# An antibody Fv against cytokinin riboside 5'-monophosphate phosphoribohydrolase

The starting design is an antibody Fv that sits across strands, loops and a helix of its target, a cytokinin riboside 5'-monophosphate phosphoribohydrolase from Bacteroidota. All structures and binding changes here are computed, not measured.

Target: MIKTVSVFCSSSNKIDRRYFGEADRLGKILALRDIVCYTGAGSSGLMYEVERSVLDNGGKCVGVIPQFMIDKKWLHEGLSEVIAVNTMAERKDILRDVADAIIVLAGGVGTFDELFETLALKQLGLFFKPIIIINTNGYFDEILRMLDKTVVENFMQEENKAMWQVISSTEELPAALEKPVEWHKDRIKFTYIEG

Starting design: VH: QVQLVQSGAEVKKPGSSVKVSCKVSGGKFRIYAYNWVRQAPGQGLEWMGRISLLFGTTNYAQKFQGRVTITADESTSTAYMELSSLRSEDTAVYYCARSRPLTPLDIWGQGTMVTVSS VL: DIQMTQSPSSLSASVGDRVTITCQASQDIRKYVNWYQHKPGKAPNLLISDRSNLETGVPSRFSGSGSGTHFTFTISSLQPEDIATYYCQHYYGNLIWTFGQGTKLEIK

In silico complex, binder last:
């Protein structure tokens, strides 16, 4: 049973309103299902939209944010709880540790960093929780094609595609949370090492 | 299989203290809060307090404020509850139970019987 | 501290009966109530979280409802294995958590 979710997403404000619509709906789904939402505690963009939506719908939202960002006034002050950390690495560790699932919305290099570090840990058998990519507007199509190419070019195996799940909208999210794609410890054997 | 394994039964004299341990195995320690709940004979469940490692906070029920101390040792993955100035009405089974931040108590220890008698 | 008042304190019912237990909070706790089952010699067991969320492995005959200050726990068709004491508990929005006094359930 998924009781907690960490959301990886952008803090950029100047993006298509369809991204904000999906972030708002994500927050509603999490709140109404009594899932505690973890974010980077940001005060702008999709990150803020998720946080606001969770809180406006009576849910619980916990932020994980480095002290230097708090000092820059980037913290969303209305969060249920805030975990102040010292480094970006610590932030990512906690966001993974607390989650029963990871949800990924559109974002830039910070979002990609969070996603790919989690995927790398999953491939190494150091993380096992579901990763659900919400591919609004096909935003992740190029990344997904590149991930397909890693398998075609033998940098990864077909079985490694089970490390993430893609849905096209939040409408599919309740089903994905109910029956997430499983990733098991013995799949670490699919890392090719000739020896 | 996360398990919370508590220390064994104790018999104590009035006015003394007791310290019950709760060792966590099979899971991460630092991301959880550790709660203490007791049940005296013929009575209901009573929440005593909690330590939240992730928030660095400790909270106590008003009834136990000043007599209870809850601590944790990350190096041994063990939470502790110490109750001082024991009275006969402190005779109870003491449970540790874990929760993630802002979630319900999901996993409980087996309980520790503490008997306070002269 | 928020007070949680359960009623009734004890209840006797036949197998197959519908059983209802209520819990009153001393202030508005929205939906943040849990329900636990406690059998002698065992640790308490979480049945329902956040008013109405059935925990994994808990039979569908158990349910919860309510909001604000008034909450209800229901067993739709009582089974022999349901003999236990049941507790409500508030757990969020206040740093101090509180259990209700408990409801002892017996089979006639």
């Amino acid at each position: 049973m998924i009781k907690t979710v960490s959301v990886f997403c952008s803090s950029s404000n100047k993006i298509d309103r369809r991204y904000f619509g999906e972030a708002d709906r994500l927050g509603k789904i999490l709140a109404l299902r009594d899932i505690v939402c973890y974010t980077g505690a940001g005060s702008s963009g999709l990150m803020y939209e998720v946080e606001r939506s969770v809180l406006d719908n009576g849910g619980k939202c916990v932020g994980v944010i480095p002290q230097f960002m708090i000092d820059k006034k980037w913290l969303h002050e209305g969060l249920s709880e805030v975990i102040a950390v010292n480094t970006m690495a610590e932030r990512k560790d906690i966001l993974r540790d607390v989650a029963d699932a990871i949800i990924v919305l559109a974002g830039g290099v910070g979002t990609f960093d969070e996603l790919f570090e989690t995927l790398a840990l999953k491939q190494l058998g150091l993380f096992f929780k579901p990763i659900i990519i919400i591919n609004t507007n096909g935003y992740f199509d190029e990344i997904l094609r590149m991930l397909d190419k890693t398998v075609v070019e033998n940098f990864m195996q077909e079985e490694n595609k089970a490390m993430w799940q893609v849905i096209s909208s939040t409408e599919e999210l309740p089903a994905a949370l109910e029956k997430p794609v499983e990733w098991h410890k013995d799949r670490i054997k699919f890392t090719y090492i000739e020896g | 299989q996360v398990q919370l394994v508590q220390s064994g039964a104790e018999v104590k004299k009035p006015g003394s203290s007791v310290k019950v341990s709760c060792k966590v195995s099979g899971g991460k320690f630092r991301i959880y809060a550790y709660n203490w709940v007791r049940q005296a004979p013929g009575q209901g469940l009573e929440w005593m307090g909690r330590i939240s490692l992730l928030f660095g906070t400790t909270n106590y029920a008003q009834k136990f404020q000043g007599r209870v101390t809850i601590t944790a040792d990350e190096s041994t993955s063990t939470a502790y509850m110490e109750l001082s100035s024991l009275r006969s009405e402190d005779t109870a089974v003491y449970y540790c139970a874990r929760s993630r931040p802002l979630t319900p108590l999901d996993i409980w220890g087996q309980g520790t019987m503490v008997t306070v008698s002269s | 501290d928020i007070q949680m008042t359960q009623s009734p304190s004890s209840l006797s019912a036949s197998v197959g009966d519908r059983v209802t237990i209520t819990c009153q909070a001393s202030q508005d706790i929205r939906k943040y109530v849990n329900w636990y089952q406690h059998k002698p010699g065992k640790a308490p067991n979480l049945l329902i979280s956040d008013r109405s969320n059935l925990e994994t492995g808990v039979p569908s005959r158990f349910s919860g409802s309510g909001s604000g200050t008034h909450f209800t726990f229901t067993i739709s068709s009582l089974q022999p294995e349901d003999i236990a004491t049941y507790y409500c508990q508030h757990y969020y929005g206040n740093l101090i958590w509180t259990f209700g006094q408990g409801t002892k359930l017996e089979i006639k």

HC and LC mark the binder's heavy and light chains, each numbered sequentially; all other residues are the target's. HC Leu54, Phe55 and Leu102 cover a patch around target Val62, Glu81, Ile83 and Ile94. Salt bridges join HC Lys28 to Asp97 and HC Arg100 to Asp100, while the LC gathers around target Asp34 and Lys60.

## HC p.Arg30Tyr and p.Arg100Phe

Q: HC Arg30 grazes target Ile94, while HC Arg100 hydrogen-bonds to Thr4 and pairs with Asp100. Briefly: what do p.Arg30Tyr and p.Arg100Phe do to binding?

A: They are predicted to impair it severely, leaving no reliable pose. Phenylalanine cannot replace arginine's polar bonds, a plausible cause, though neither substitution is tested alone.

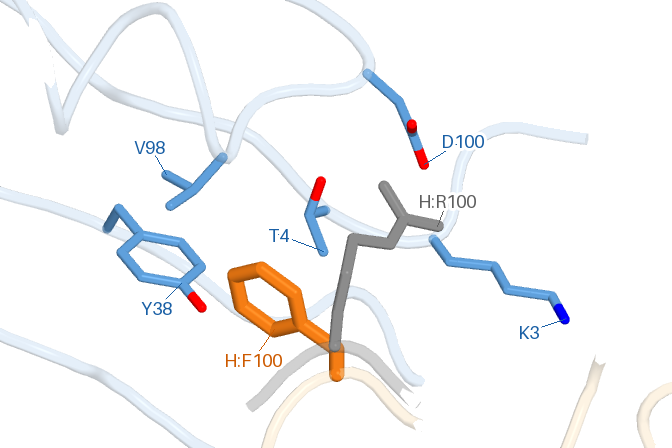
HC p.Arg100Phe overlaid on the starting pose near target Thr4 and Asp100, with the old side chain gray, the new one orange and target residues blue. Each close-up shows one of several predicted models, with close polar atoms joined by dashes; a bond that most other predictions lack is treated as absent in the text.

## HC p.Lys28Glu, p.Leu54Met and p.Leu102Pro

Q: HC Lys28 pairs with target Asp97, and HC Leu54 rests on Ile83 and Ile94. HC Leu102 touches Lys60, Val62 and Glu81, and its backbone hydrogen-bonds to Lys60. How would p.Lys28Glu, p.Leu54Met and p.Leu102Pro change the interaction?

A: They would be expected to weaken it greatly, and no dependable complex emerges. Glutamate would face another acid, and proline lacks a backbone NH, so several causes are possible.

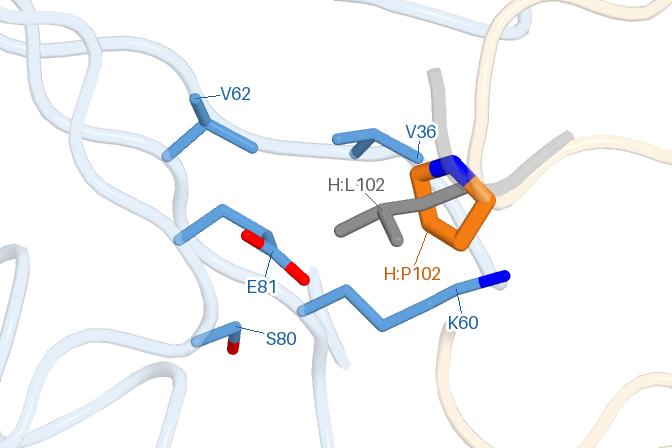
HC p.Leu102Pro overlaid on the starting pose near target Lys60, Val62 and Glu81.

## HC p.Phe55Trp

Q: HC Phe55, in CDR-H2, lies against target Glu81 and Ile83. What's the likely effect of p.Phe55Trp?

A: Likely a large loss in predicted binding, with no settled pose. Tryptophan's double ring may be too bulky against this strand.

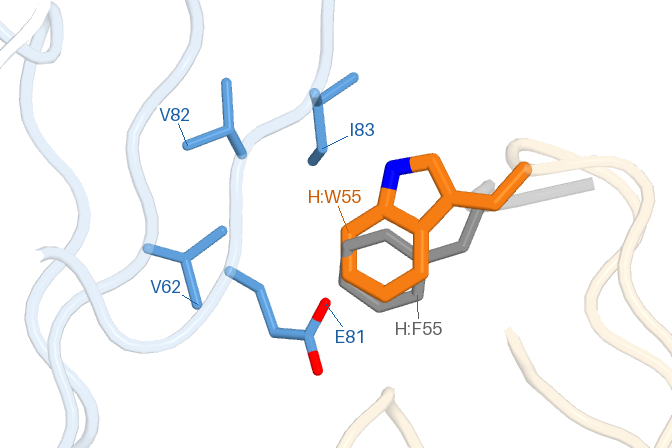
HC p.Phe55Trp overlaid on the starting pose near target Glu81 and Ile83.

## HC p.Pro101Leu

Q: HC Pro101, in CDR-H3, only brushes target Val36 and Tyr38. Is the p.Pro101Leu variant worth synthesizing if my goal is tighter binding?

A: No, it is predicted to bind far worse and cannot be placed reliably. The proline's faint contacts don't explain this; leucine's shape may fit the loop poorly.

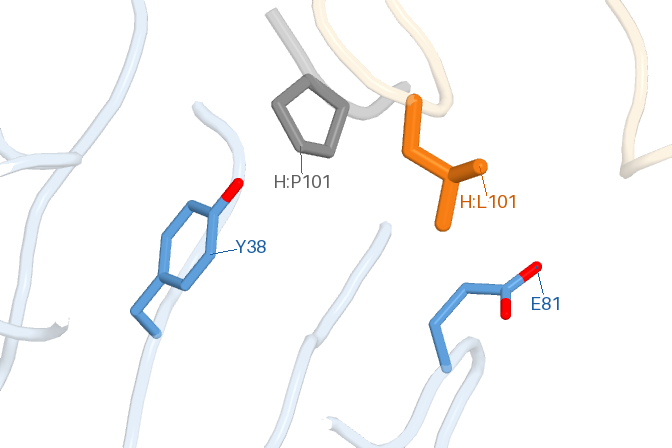
HC p.Pro101Leu overlaid on the starting pose near target Tyr38 and Glu81.

## HC p.Thr103Leu

Q: HC Thr103, also in CDR-H3, just reaches target Thr4 and Val36. Is binding impaired by p.Thr103Leu?

A: Not at all; predicted binding is greatly enhanced. The leucine settles against Val36, probably because a longer, nonpolar side chain covers surface that threonine leaves open. This design becomes the running best.

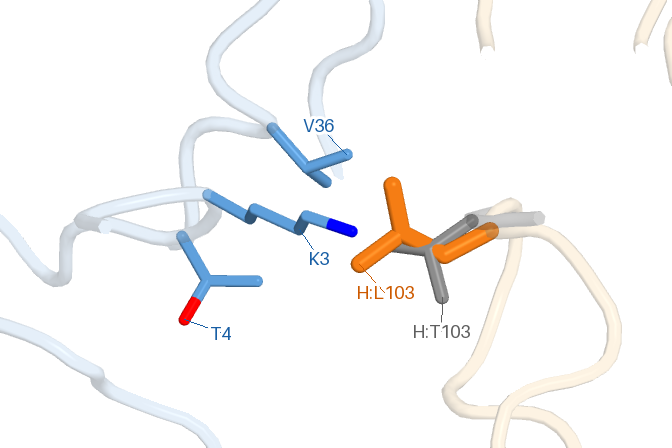
HC p.Thr103Leu near target Lys3, Thr4 and Val36.

## LC p.Arg30His, p.Lys31Arg and p.Thr56Trp

Q: LC Arg30 skims target Gly58, LC Lys31 forms a salt bridge with Asp34, and LC Thr56 grazes Met1. Tell me whether p.Arg30His, p.Lys31Arg and p.Thr56Trp affect binding.

A: They seem to: predicted binding weakens, so the running best stands. LC Arg31 keeps the salt bridge, the histidine and tryptophan find no lasting partner, and HC Phe55 gains contact with Val62. These changes don't clearly explain the loss.

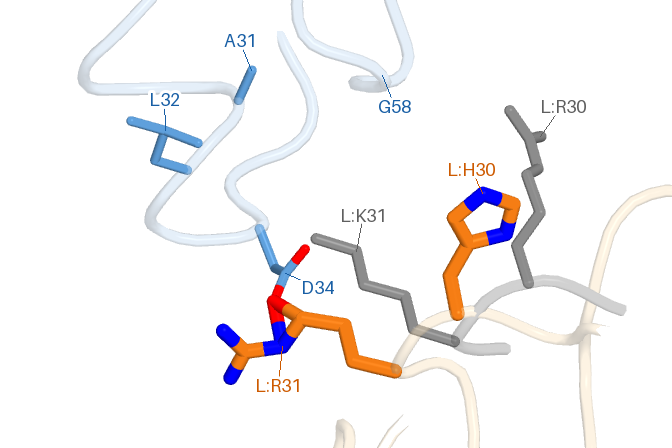
LC p.Lys31Arg and p.Arg30His near target Asp34 and Gly58.

## LC p.Tyr32Ile

Q: LC Tyr32 hydrogen-bonds to the backbone of target Gly58 and leans on Lys60. Briefly: p.Tyr32Ile and binding?

A: Little or no predicted effect, and the running best is kept. Isoleucine makes no stable contact, and HC Arg100 loses a hydrogen bond to the Val98 backbone. The tyrosine's contacts appear dispensable, perhaps because other residues also hold Lys60.

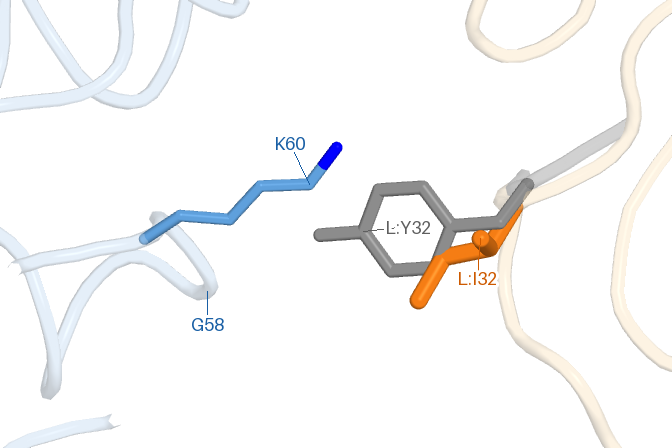
LC p.Tyr32Ile near target Gly58 and Lys60.

## HC p.Leu54Lys

Q: HC Leu54 nestles against target Ile83, on a strand, and Ile94, on a helix. How would p.Leu54Lys change the interaction?

A: It would weaken it sharply, by prediction, and no trustworthy pose remains. Burying a charge between two isoleucines is probably costly.

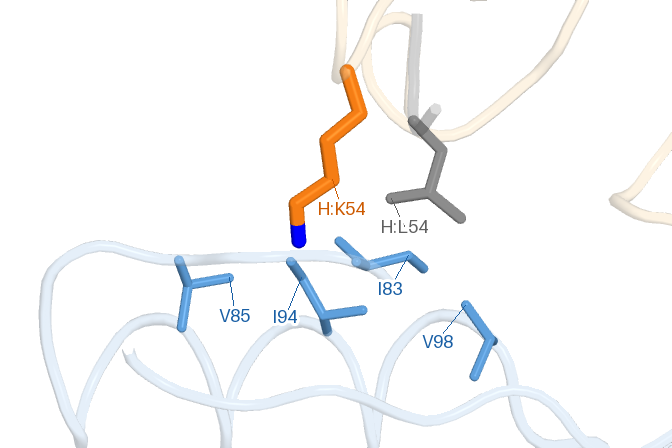
HC p.Leu54Lys overlaid on the running best's pose near target Ile83, Ile94 and Val98.

## HC p.Arg30Tyr and p.Phe55Leu

Q: HC Arg30 makes glancing contact with target Ile94, and HC Phe55 covers Glu81 and Ile83. What's the likely effect of p.Arg30Tyr with p.Phe55Leu?

A: Likely a gain in predicted binding, making this the running best. The tyrosine lies against Ile94 and Asp97 and hydrogen-bonds to Asp97, while the smaller leucine retains phenylalanine's partners. A ring with a hydroxyl seems to suit this partly nonpolar, partly acidic helix, though the credit cannot be divided. The result also hints that p.Arg100Phe was the trouble when p.Arg30Tyr first appeared.

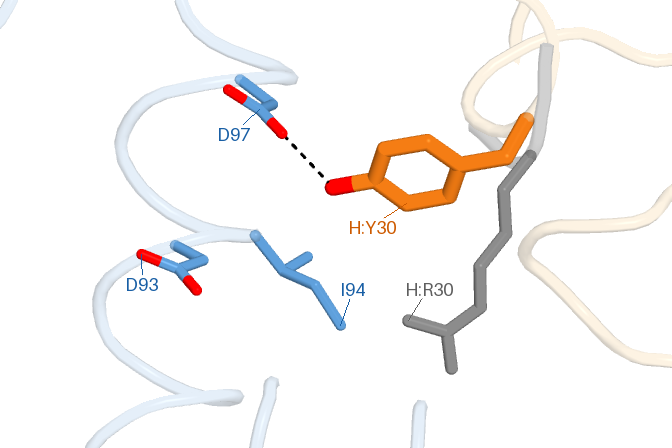
HC p.Arg30Tyr near target Asp93, Ile94 and Asp97.

## HC p.Tyr30Asn, p.Leu54Val and p.Pro101Gly

Q: HC Tyr30 engages target Ile94 and Asp97, HC Leu54 meets Ile83 and Ile94, and HC Pro101 brushes Val36 and Tyr38. Is a variant with p.Tyr30Asn, p.Leu54Val and p.Pro101Gly worth synthesizing for tighter binding?

A: No, its predicted binding is far worse, with no credible pose. All three side chains shrink, which may uncover Ile94 and loosen CDR-H3.

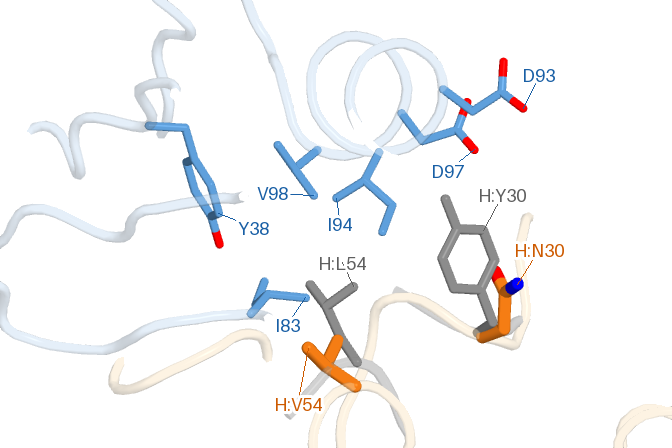
HC p.Leu54Val and p.Tyr30Asn overlaid on the running best's pose near target Ile83, Ile94 and Asp97.

## HC p.Arg100Val, LC p.Ser49Pro and LC p.Asn94Tyr

Q: HC Arg100 bonds to target Thr4 and Asp100, framework residue LC Ser49 grazes Lys3, and LC Asn94 hydrogen-bonds to Glu81. Is binding impaired by HC p.Arg100Val with LC p.Ser49Pro and p.Asn94Tyr?

A: Yes, it is predicted to be impaired. The valine touches only Lys3, the proline has no regular partner, and the tyrosine merely skims Glu81. HC Tyr30 and Leu54 leave Ile94, and LC Asp50 loses its salt bridge to Lys60. New contacts, from HC Leu54 to Tyr38 and Val98 and from HC Asp106 to Lys3, apparently fail to compensate.

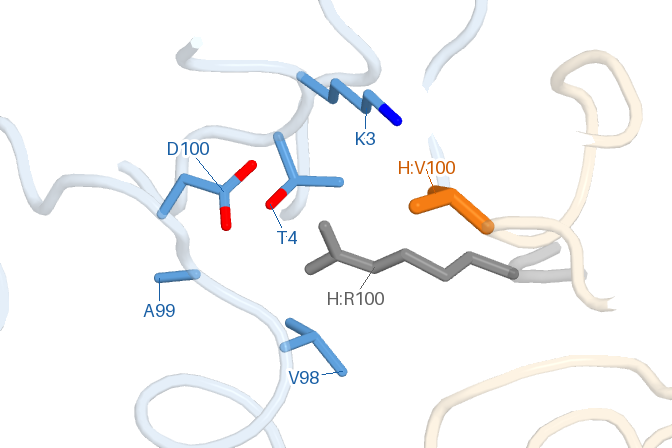
HC p.Arg100Val near target Lys3, Thr4 and Asp100.

## HC p.Tyr30Gly and p.Leu102Gln

Q: HC Tyr30 holds target Ile94 and Asp97, while HC Leu102 rests on Lys60 and Glu81, with a backbone hydrogen bond to Lys60. Tell me whether p.Tyr30Gly and p.Leu102Gln affect binding.

A: They seem to: modelled binding weakens greatly. Glycine loses hold of the helix, and HC Leu55 slips off Ile83. Glutamine keeps leucine's contacts, reaches Val36 and Ser80, and hydrogen-bonds to Glu81. These additions probably cannot offset the lost nonpolar packing, though either substitution could be responsible.

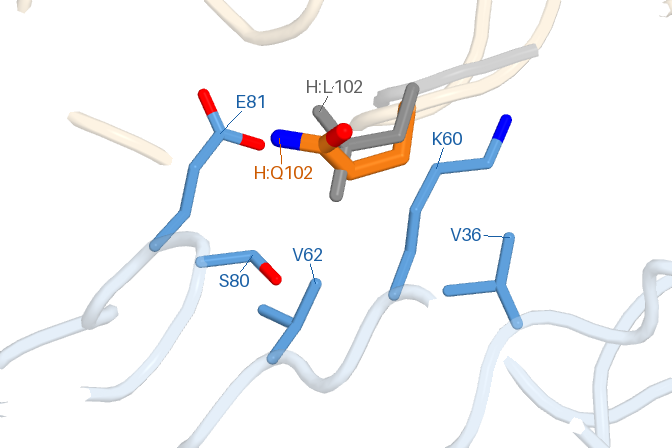
HC p.Leu102Gln near target Val36, Lys60, Ser80 and Glu81.

## HC p.Pro101Lys, HC p.Leu102Ile and LC p.Asp50Leu

Q: HC Pro101 lightly touches target Val36 and Tyr38, and HC Leu102 engages Lys60 and Glu81. LC Asp50 pairs with Lys60 but sits near the like-charged Asp34. Briefly: what do HC p.Pro101Lys, HC p.Leu102Ile and LC p.Asp50Leu do to binding?

A: They are predicted to impair it badly, and the pose becomes uncertain. Any relief of repulsion may be outweighed by the lost salt bridge, a new charge near nonpolar surface, or isoleucine's different branching.

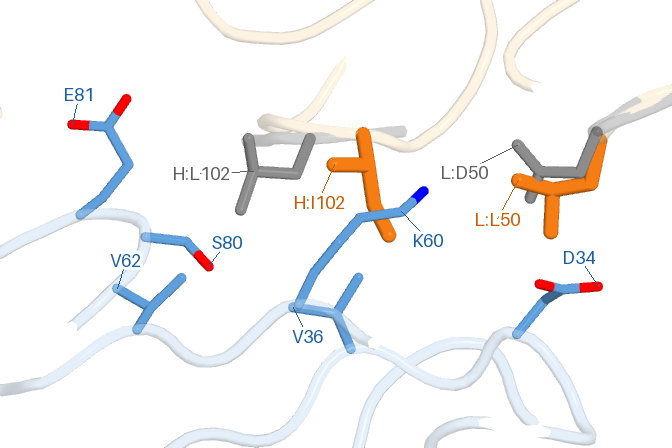
HC p.Leu102Ile and LC p.Asp50Leu overlaid on the running best's pose near target Asp34, Lys60 and Glu81.

## HC p.Ser52Thr, HC p.Pro101Ile and LC p.Leu95Lys

Q: HC Ser52 and LC Leu95 have no consistent target contact, and HC Pro101 brushes Val36 and Tyr38. How would HC p.Ser52Thr, HC p.Pro101Ile and LC p.Leu95Lys change the interaction?

A: They would be expected to strengthen it, giving a new running best. The isoleucine rests on Glu81 and Ile83, LC Tyr92 regains contact with Lys60, and the threonine and lysine still have no steady partner. Isoleucine may fit where leucine did not because it branches nearer the backbone, but the surrounding sequence also differs and its contribution isn't isolated.

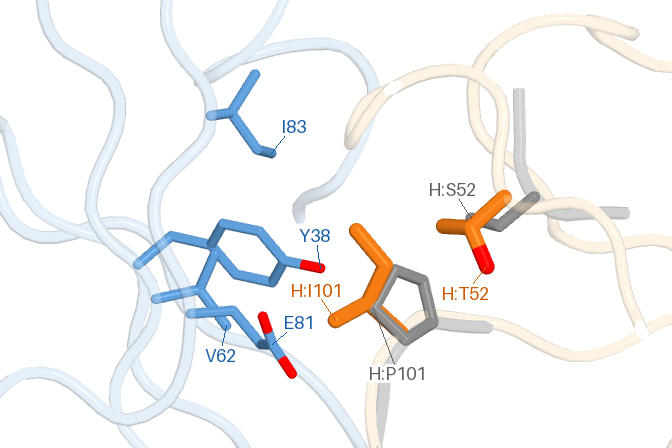
HC p.Pro101Ile and p.Ser52Thr near target Tyr38, Val62, Glu81 and Ile83.

## The overall best design

The best design carries HC p.Arg30Tyr, p.Ser52Thr, p.Phe55Leu, p.Pro101Ile and p.Thr103Leu, plus LC p.Leu95Lys. It is predicted to bind far better than the start, with a confidently modelled interface.

Final design: VH: QVQLVQSGAEVKKPGSSVKVSCKVSGGKFYIYAYNWVRQAPGQGLEWMGRITLLLGTTNYAQKFQGRVTITADESTSTAYMELSSLRSEDTAVYYCARSRILLPLDIWGQGTMVTVSS VL: DIQMTQSPSSLSASVGDRVTITCQASQDIRKYVNWYQHKPGKAPNLLISDRSNLETGVPSRFSGSGSGTHFTFTISSLQPEDIATYYCQHYYGNKIWTFGQGTKLEIK

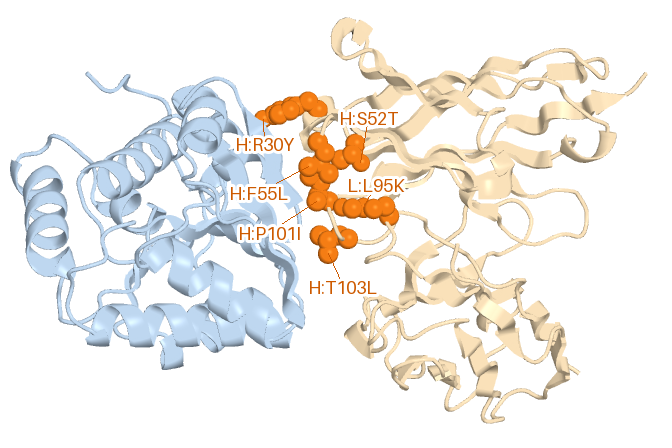
The whole final complex, with the target pale blue, the binder pale orange and side chains that differ from the start as orange spheres.

## What this target wants

The predictions favor medium-sized aliphatic side chains over the target's strands: leucine at HC 54, 55, 102 and 103 and isoleucine at HC 101, covering Val36, Val62, Glu81, Ile83 and Ile94. HC Leu103 is the only gain shown by a single substitution. At the helix, they favor a tyrosine at HC 30 that both packs and hydrogen-bonds.

Around this core, the favored designs keep complementary charges: HC Lys28 with Asp97, HC Arg100 with Asp100, LC Lys31 with Asp34, LC Asp50 with Lys60 and LC Glu55 with Lys3. LC Tyr32 appears replaceable.

The predictions argue against lysine at HC 54, tryptophan at HC 55 and leucine at HC 101. Less certainly, since these changes come only in combinations, they disfavor replacing HC Arg100 or Leu102, or shrinking HC Tyr30.